Client: The target is a bacterial FIST domain-containing protein.

Target sequence: MKGNELFNLQELLSRQKLLICFSGPFSHSVIEELGKAVRNHLENERIEKSAIMDVFSVYVEQAQNVRNYTASREALGRPIPANSGIVVIGKEDDHYVVSSGNLVEADDVPGLSAMLEKLRGLDKAGLKAAYKEQSRKPRESGASGAGLGLIDMARKASRPLEYSVRAVDDAYFFFSLEVQL

Starting minibinder: SQKYDIKLDNGLKVDVDLGLELDDKGEKEVRLKMKIKYIGVDIDLKLKLKNALVGYRFGDVVVKTYIENDEFDFLVTDNGKELKRIDVKVKDDN

Computed backbone of the complex, before any changes:
């Protein structure tokens, strides 16, 4: 298993000009330590500081979304099997690409897909309005943070967010989200 | 604990310090301290991991770390050609 899967992963990573990847449980310390590594790596690149900050910001948001979803299912007494995710930062031509993946419950797929398709249909003015509307929601009532993160990433992206959902079994799908900057 | 001091001709320096610890549930975790220095980039990584892949790319040089339970597999390649590999079981600190 390890040798063949490592080779296949190597081939995939090479095609996307991978800079950094992590697959495993997204603890707070993992997100923090990889964040330092991401920033240090990007500061060695000869690119604009604003672009570095956008890549870093999207990494943090992607990693936090993976962790938050996992934590929310555990809090409901439905821990996600394997309890792991992936984050990948790469470069395609002149664009950085930040991608993440994690398991989601099948019942969550329609709502997630609908939200992402709505965002994909908005232009920059529509995304700004959606961000402003979402930010007005009371934090005490609950769910504004996850939606803000997706909208914020859509605002920073150079093209509409790309996502996929792939059935793993009857209960779970593998959800992936790609943000090109 | 197990320590590796890697210095390659291309200027890459990696220090690895491994230990085996137990988490809150009594399951084994690898304590990984890894410092990577290459062409002005300085990465200092301190993590506790059960099953994880960590990869870093510096141009054509790739450093990959794979942890599965008590096994540590470390690989450095340059443009796909292997320069260094460490594939060991991590021992208890005692």
């Amino acid at each position: 298993m390890k040798g063949n899967e490592l080779f296949n992963l190597q081939e995939l990573l090479s095609r996307q000009k991978l800079l950094i990847c992590f697959s495993g449980p997204f603890s707070h310390s993992v997100i923090e330590e990889l964040g330092k590594a991401v920033r240090n790596h990007l500061e060695n690149e000869r690119i604009e500081k604003s672009a570095i900050m956008d890549v870093f910001s999207v990494y943090v948001e992607q990693a936090q979304n993976v962790r938050n979803y996992t934590a929310s299912r555990e809090a409901l007494g439905r821990p996600i099997p394997a309890n792991s995710g992936i984050v990948v930062i790469g470069k395609e031509d002149d664009h950085y690409v930040v991608s993440s993946g994690n398991l989601v419950e099948a019942d969550d797929v329609p709502g997630l897909s609908a939200m992402l398709e709505k965002l994909r249909g908005l232009d920059k003015a529509g995304l700004k309005a959606a961000y402003k509307e979402q930010s007005r929601k009371p934090r005490e009532s609950g769910a504004s943070g996850a939606g803000l993160g997706l909208i914020d990433m859509a605002r920073k992206a150079s093209r509409p967010l790309e996502y996929s959902v792939r059935a793993v079994d009857d209960a779970y799908f593998f959800f992936s989200l790609e943000v090109q900057l | 604990s197990q320590k590796y001091d890697i210095k390659l001709d291309n200027g890459l320096k990696v220090d690895v310090d491994l230990g085996l610890e137990l988490d809150d549930k009594g399951e084994k975790e690898v304590r990984l301290k890894m410092k990577i220095k290459y062409i002005g980039v300085d990465i200092d990584l301190k993590l506790k991991l059960k099953n994880a892949l960590v990869g870093y790319r510096f141009g054509d040089v790739v450093v990959k770390t794979y942890i599965e339970n008590d096994e540590f597999d470390f690989l450095v390649t340059d443009n796909g050609k292997e320069l260094k590999r460490i594939d060991v079981k991590v021992k208890d600190d005692n």

Consultant: All structures and binding effects here are computed predictions, not experimental measurements.

Client: Binder V54, on strand 5, rests against target F22. What does V54L do?

Consultant: Predicted binding is improved, and this mutant becomes the working design. Leucine meets the same target F22, and its longer reach probably fills the space beside the ring better.

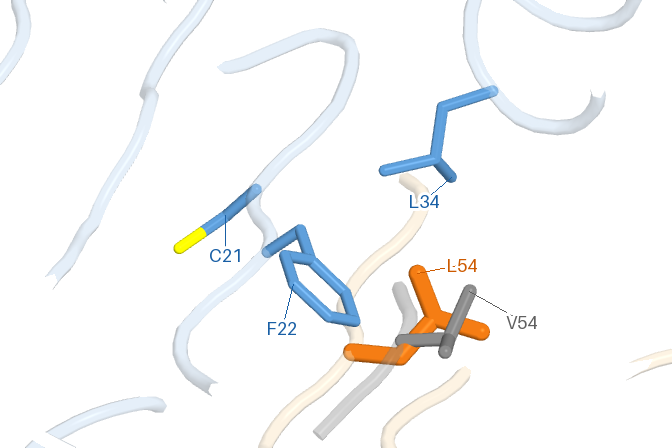
Binder swap V54L, with the old side chain in gray, the new one in orange, and target C21, F22 and L34 in blue. Throughout, dashed lines are the polar contacts of just the one model drawn; the description keeps to bonds found in a majority of the models.

Client: On strand 6, binder K64 lies against target Q10. How does K64Q fare?

Consultant: It leaves predicted binding essentially unchanged, so lysine stays. Glutamine touches target L9 instead, and binder Y66 picks up target M1. One long polar side chain seems about as suitable as the other.

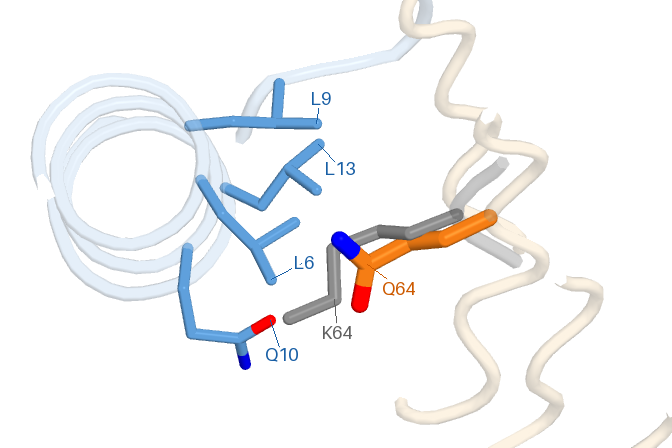
Binder swap K64Q beside target L6, L9, Q10 and L13.

Client: Binder E68, also on strand 6, forms a salt bridge with target K2 in the starting design but has no stable contact in the working design. What about E68S?

Consultant: Predicted binding is greatly reduced, and the swap is dropped. Serine finds no lasting partner either, and the binder shifts: its V41, D42 and L47 lose target N44, N40 and V30, respectively. The negative charge may help position the binder, but direct contacts do not explain so large a loss.

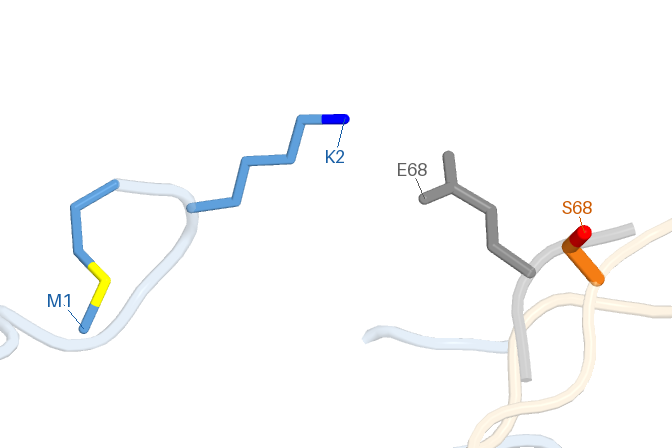
Binder swap E68S with target M1 and K2.

Client: Binder R57, on strand 5, touches target K17, L18 and L19, and its backbone hydrogen-bonds to that of L19. What happens with R57I?

Consultant: Predicted binding is sharply reduced, so arginine stays. Isoleucine keeps the backbone bond and the contacts with target L18 and L19, but no longer reaches K17. A short, branched hydrocarbon is probably a poor substitute for arginine's length and polar tip beside this target loop.

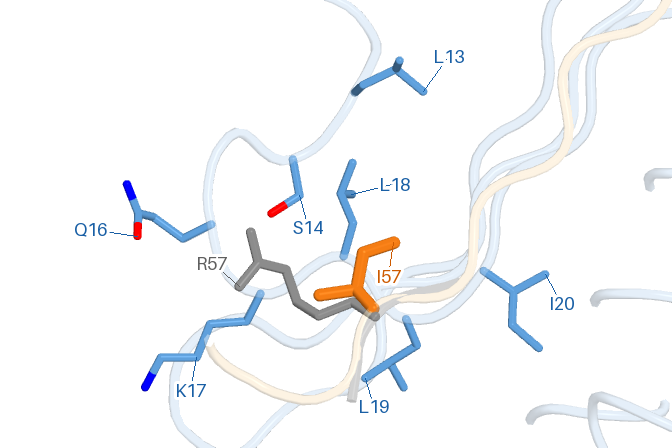
Binder swap R57I among target L13, K17, L18, L19 and their neighbors.

Client: Next door, binder Y56 sits against target I20 and A37. And Y56F?

Consultant: This mutant has improved predicted binding and is carried forward. Phenylalanine keeps both partners, though binder R57 loses its touch on target K17. The swap removes only a hydroxyl, which is probably costly to bury between these nonpolar side chains.

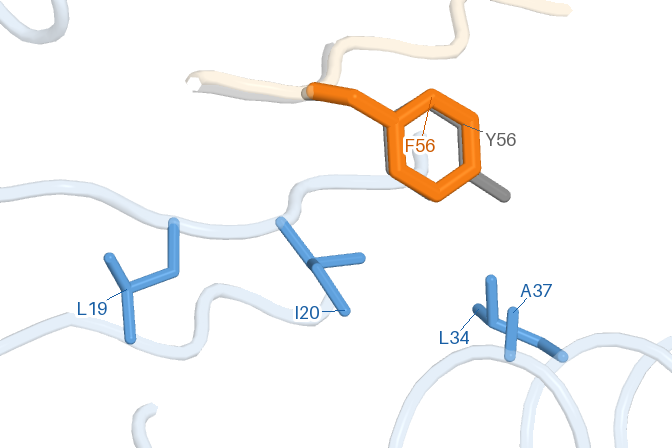
Binder swap Y56F with target L19, I20, L34 and A37.

Client: On strand 4, binder L47 leans on V30 and E33 of a target helix. What does L47Y give?

Consultant: Greatly reduced predicted binding, so leucine remains. The mutant cannot be placed reliably on the target, leaving no contacts to interpret. Tyrosine may be too bulky for a space that suits leucine.

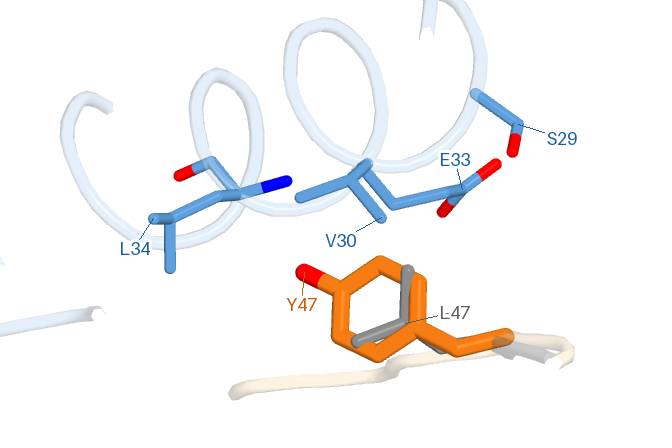
Binder swap L47Y near target S29, V30, E33 and L34.

Client: Binder A52, on strand 5, touches target F22. How does A52V turn out?

Consultant: Predicted binding is strongly reduced, and alanine is kept. Valine still meets target F22, but the binder moves. Its V41, D42 and I43 lose target N44, N40 and A37, while other strand 4 residues gain contacts around target V30, E33 and F22. The extra methyl groups probably crowd a tight spot.

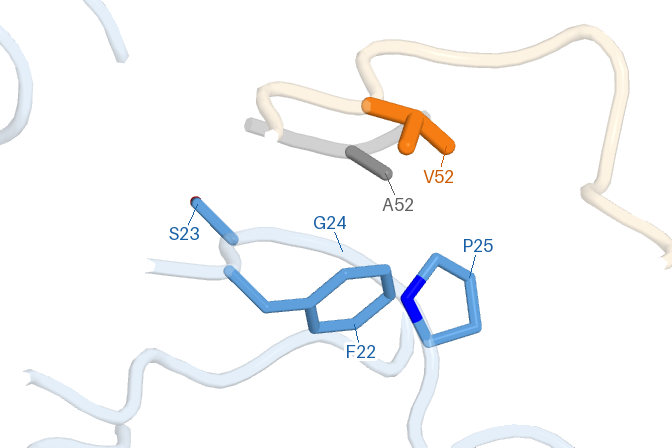
Binder swap A52V beside target F22, S23, G24 and P25.

Client: Binder D42, on strand 4, hydrogen-bonds through its backbone to target N40. What about D42T?

Consultant: Predicted binding is about the same, and the swap is not adopted. Threonine makes the same bond, although binder Y66 loses contact with target L6. A bond made by the backbone plausibly depends little on the side chain.

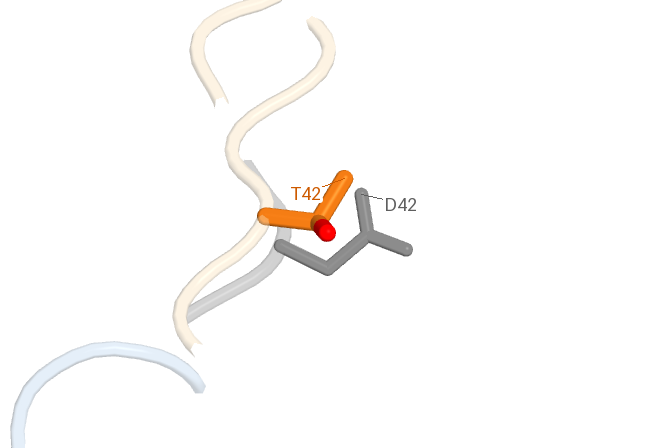
Binder swap D42T, with no target residue near enough to draw.

Client: Back at binder L47, against target V30 and E33, what does L47R do?

Consultant: Predicted binding is heavily reduced, and the working design keeps leucine. No trustworthy arrangement of the complex emerges. Arginine could in principle pair with target E33, but losing leucine's compact nonpolar fit against V30 probably matters more.

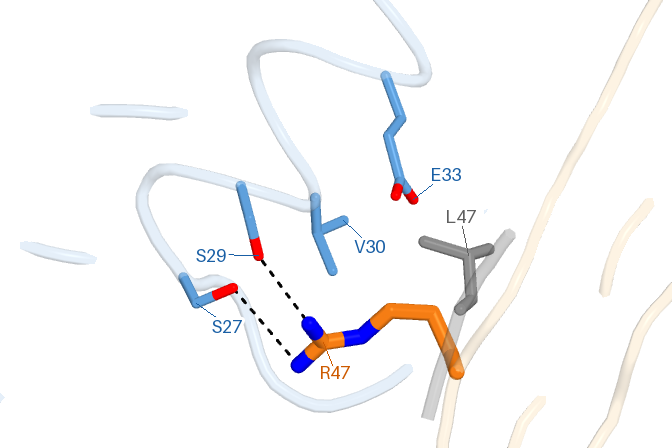
Binder swap L47R with target S27, S29, V30 and E33.

Client: Binder D92 lies in a loop, without any persistent target contact. And D92A?

Consultant: That leaves predicted binding practically unchanged, so aspartate stays. Alanine does not engage the target either, as fits a position away from the interface.

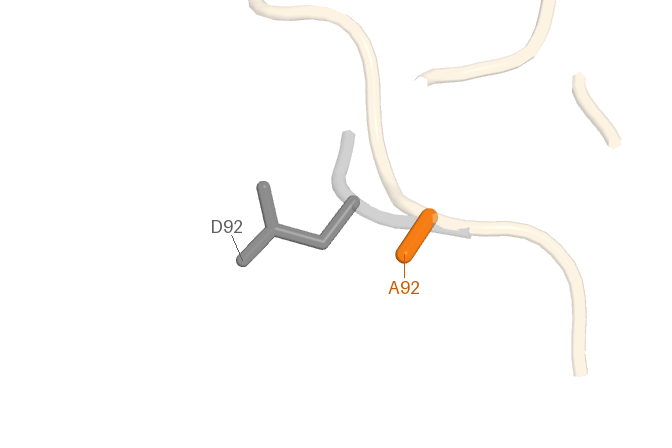
Binder swap D92A, with no target residue within drawing range.

Client: Binder L54 now rests on target F22. How does L54F compare?

Consultant: Predicted binding is much the same, and leucine is retained. Phenylalanine also lies against target F22. There seems to be room for a ring, but no further benefit from it.

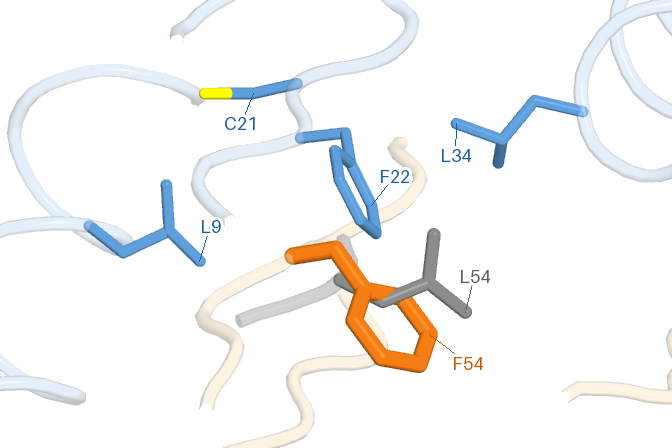
Binder swap L54F among target L9, C21, F22 and L34.

Client: What if that same binder leucine, on target F22, goes back to valine with L54V?

Consultant: Then predicted binding is reduced, so leucine stays. Valine still touches target F22, but probably covers it less fully than leucine or phenylalanine. The preference for leucine over valine thus holds with binder F56 present too.

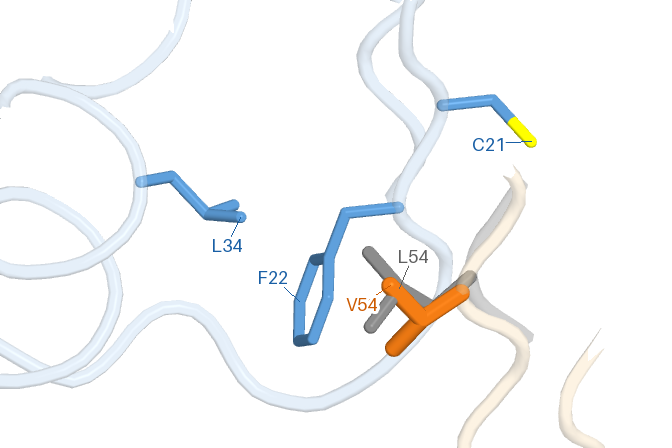
Binder swap L54V with target C21, F22 and L34.

Client: How about L47K, at the binder's contact with target V30 and E33?

Consultant: Predicted binding is greatly reduced, and the mutant is set aside. Its position on the target is too uncertain to describe. As with arginine, a flexible, charged side chain apparently cannot replace leucine's packing, even with a glutamate nearby.

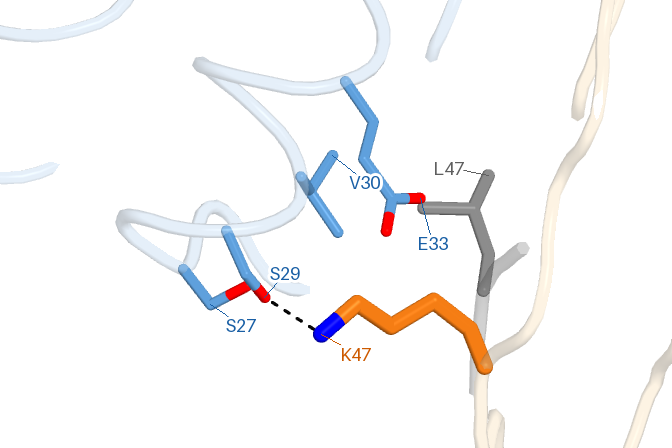
Binder swap L47K near target S27, S29, V30 and E33.

Client: Further along strand 4, binder L49 presses on target F22. What follows from L49K?

Consultant: A large reduction in predicted binding, so this leucine stays too. Lysine holds no consistent contact. Binder V41, D42 and I43 lose their partners on the target helix, while binder Y38, D44 and L45 make new contacts along it. Losing a hydrophobic anchor on target F22 probably lets the strand slip.

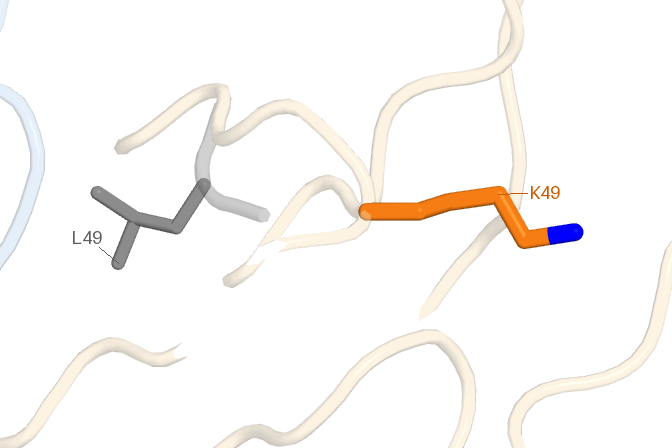
Binder swap L49K, with the old binder laid onto the new pose and no target residue close enough to draw.

Client: And L47S, putting serine where the binder's leucine meets target V30 and E33?

Consultant: Predicted binding is severely reduced, and the swap is rejected. Serine only grazes target S27, S29 and V30. Binder K46 loses its backbone hydrogen bond to target E33, and binder V41 and A52 part from target N44 and F22. Serine is probably too small and polar, which together with the other swaps here suggests a need for a medium-sized hydrophobic side chain.

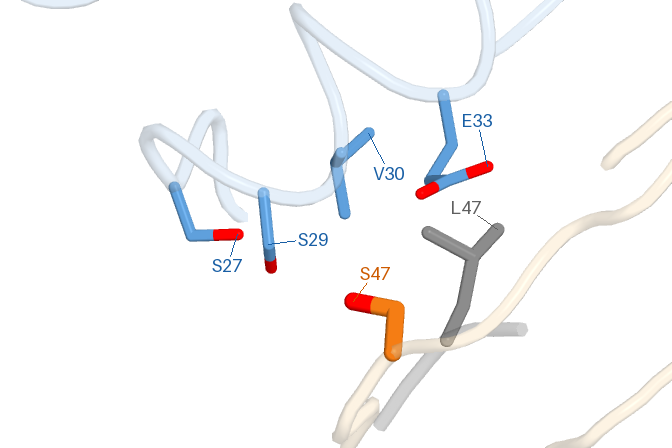
Binder swap L47S beside target S27, S29, V30 and E33.

Client: In the working design, binder K64 lies along target L9 and L13 and hydrogen-bonds to Q10. What does K64V do?

Consultant: Predicted binding is greatly improved, and the swap joins the working design. Valine nestles against target L6, L9 and Q10. Binder L75 gains target L6, while binder R57 regains target K17 and hydrogen-bonds to the backbone of L18. This leucine-rich helix face probably prefers a compact nonpolar partner. Removing the charge alone seems insufficient, since glutamine makes little difference.

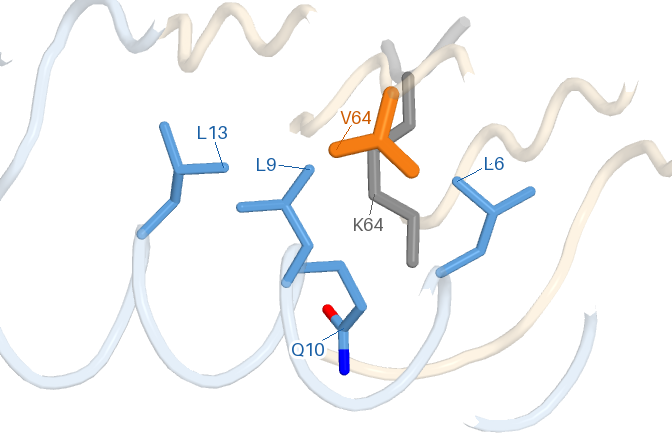
Binder swap K64V with target L6, L9, Q10 and L13.

Client: Binder L45, on strand 4, lies against target E33. What about L45I?

Consultant: Predicted binding is effectively unchanged, so leucine remains. Isoleucine touches target E33 as well, suggesting that this spot tolerates either branching pattern.

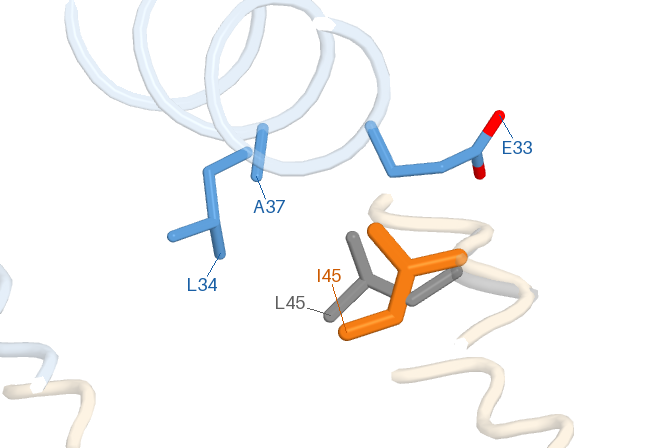
Binder swap L45I near target E33, L34 and A37.

Client: Which design comes out best overall?

Consultant: The one carrying V54L/Y56F/K64V, whose predicted binding is greatly improved over the start and whose interface is modelled with confidence.

Final sequence: SQKYDIKLDNGLKVDVDLGLELDDKGEKEVRLKMKIKYIGVDIDLKLKLKNALLGFRFGDVVVVTYIENDEFDFLVTDNGKELKRIDVKVKDDN

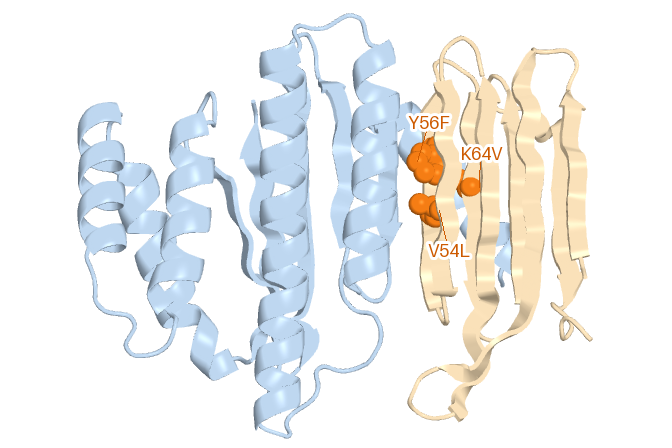
The whole final complex, with the target pale blue, the binder pale orange, and side chains that differ from the start as orange spheres.

Client: So what does this target want from a binder?

Consultant: The predictions favor a strand that pairs with the target's own, through backbone hydrogen bonds from binder L53, G55 and R57 to target S23, C21 and L19. Hydrophobic side chains surround that pairing. Against target F22, the binder does best with leucine at 49, a small alanine at 52, and leucine or phenylalanine at 54. Phenylalanine at binder 56 suits target I20 and A37, while arginine at 57 reaches the target loop at K17 and L18.

On the flanking helices, the predictions favor leucine at binder 47 against target V30 and E33, and valine at binder 64 against target L6, L9 and Q10. Binder positions 42, 45 and 92 tolerate the single swap tried at each.

In the binder, they disfavor tyrosine, serine or a positive charge at 47, lysine at 49, valine at 52 or 54, isoleucine at 57, and long polar side chains at 64. They also favor keeping glutamate over serine at 68, although its contacts do not show why.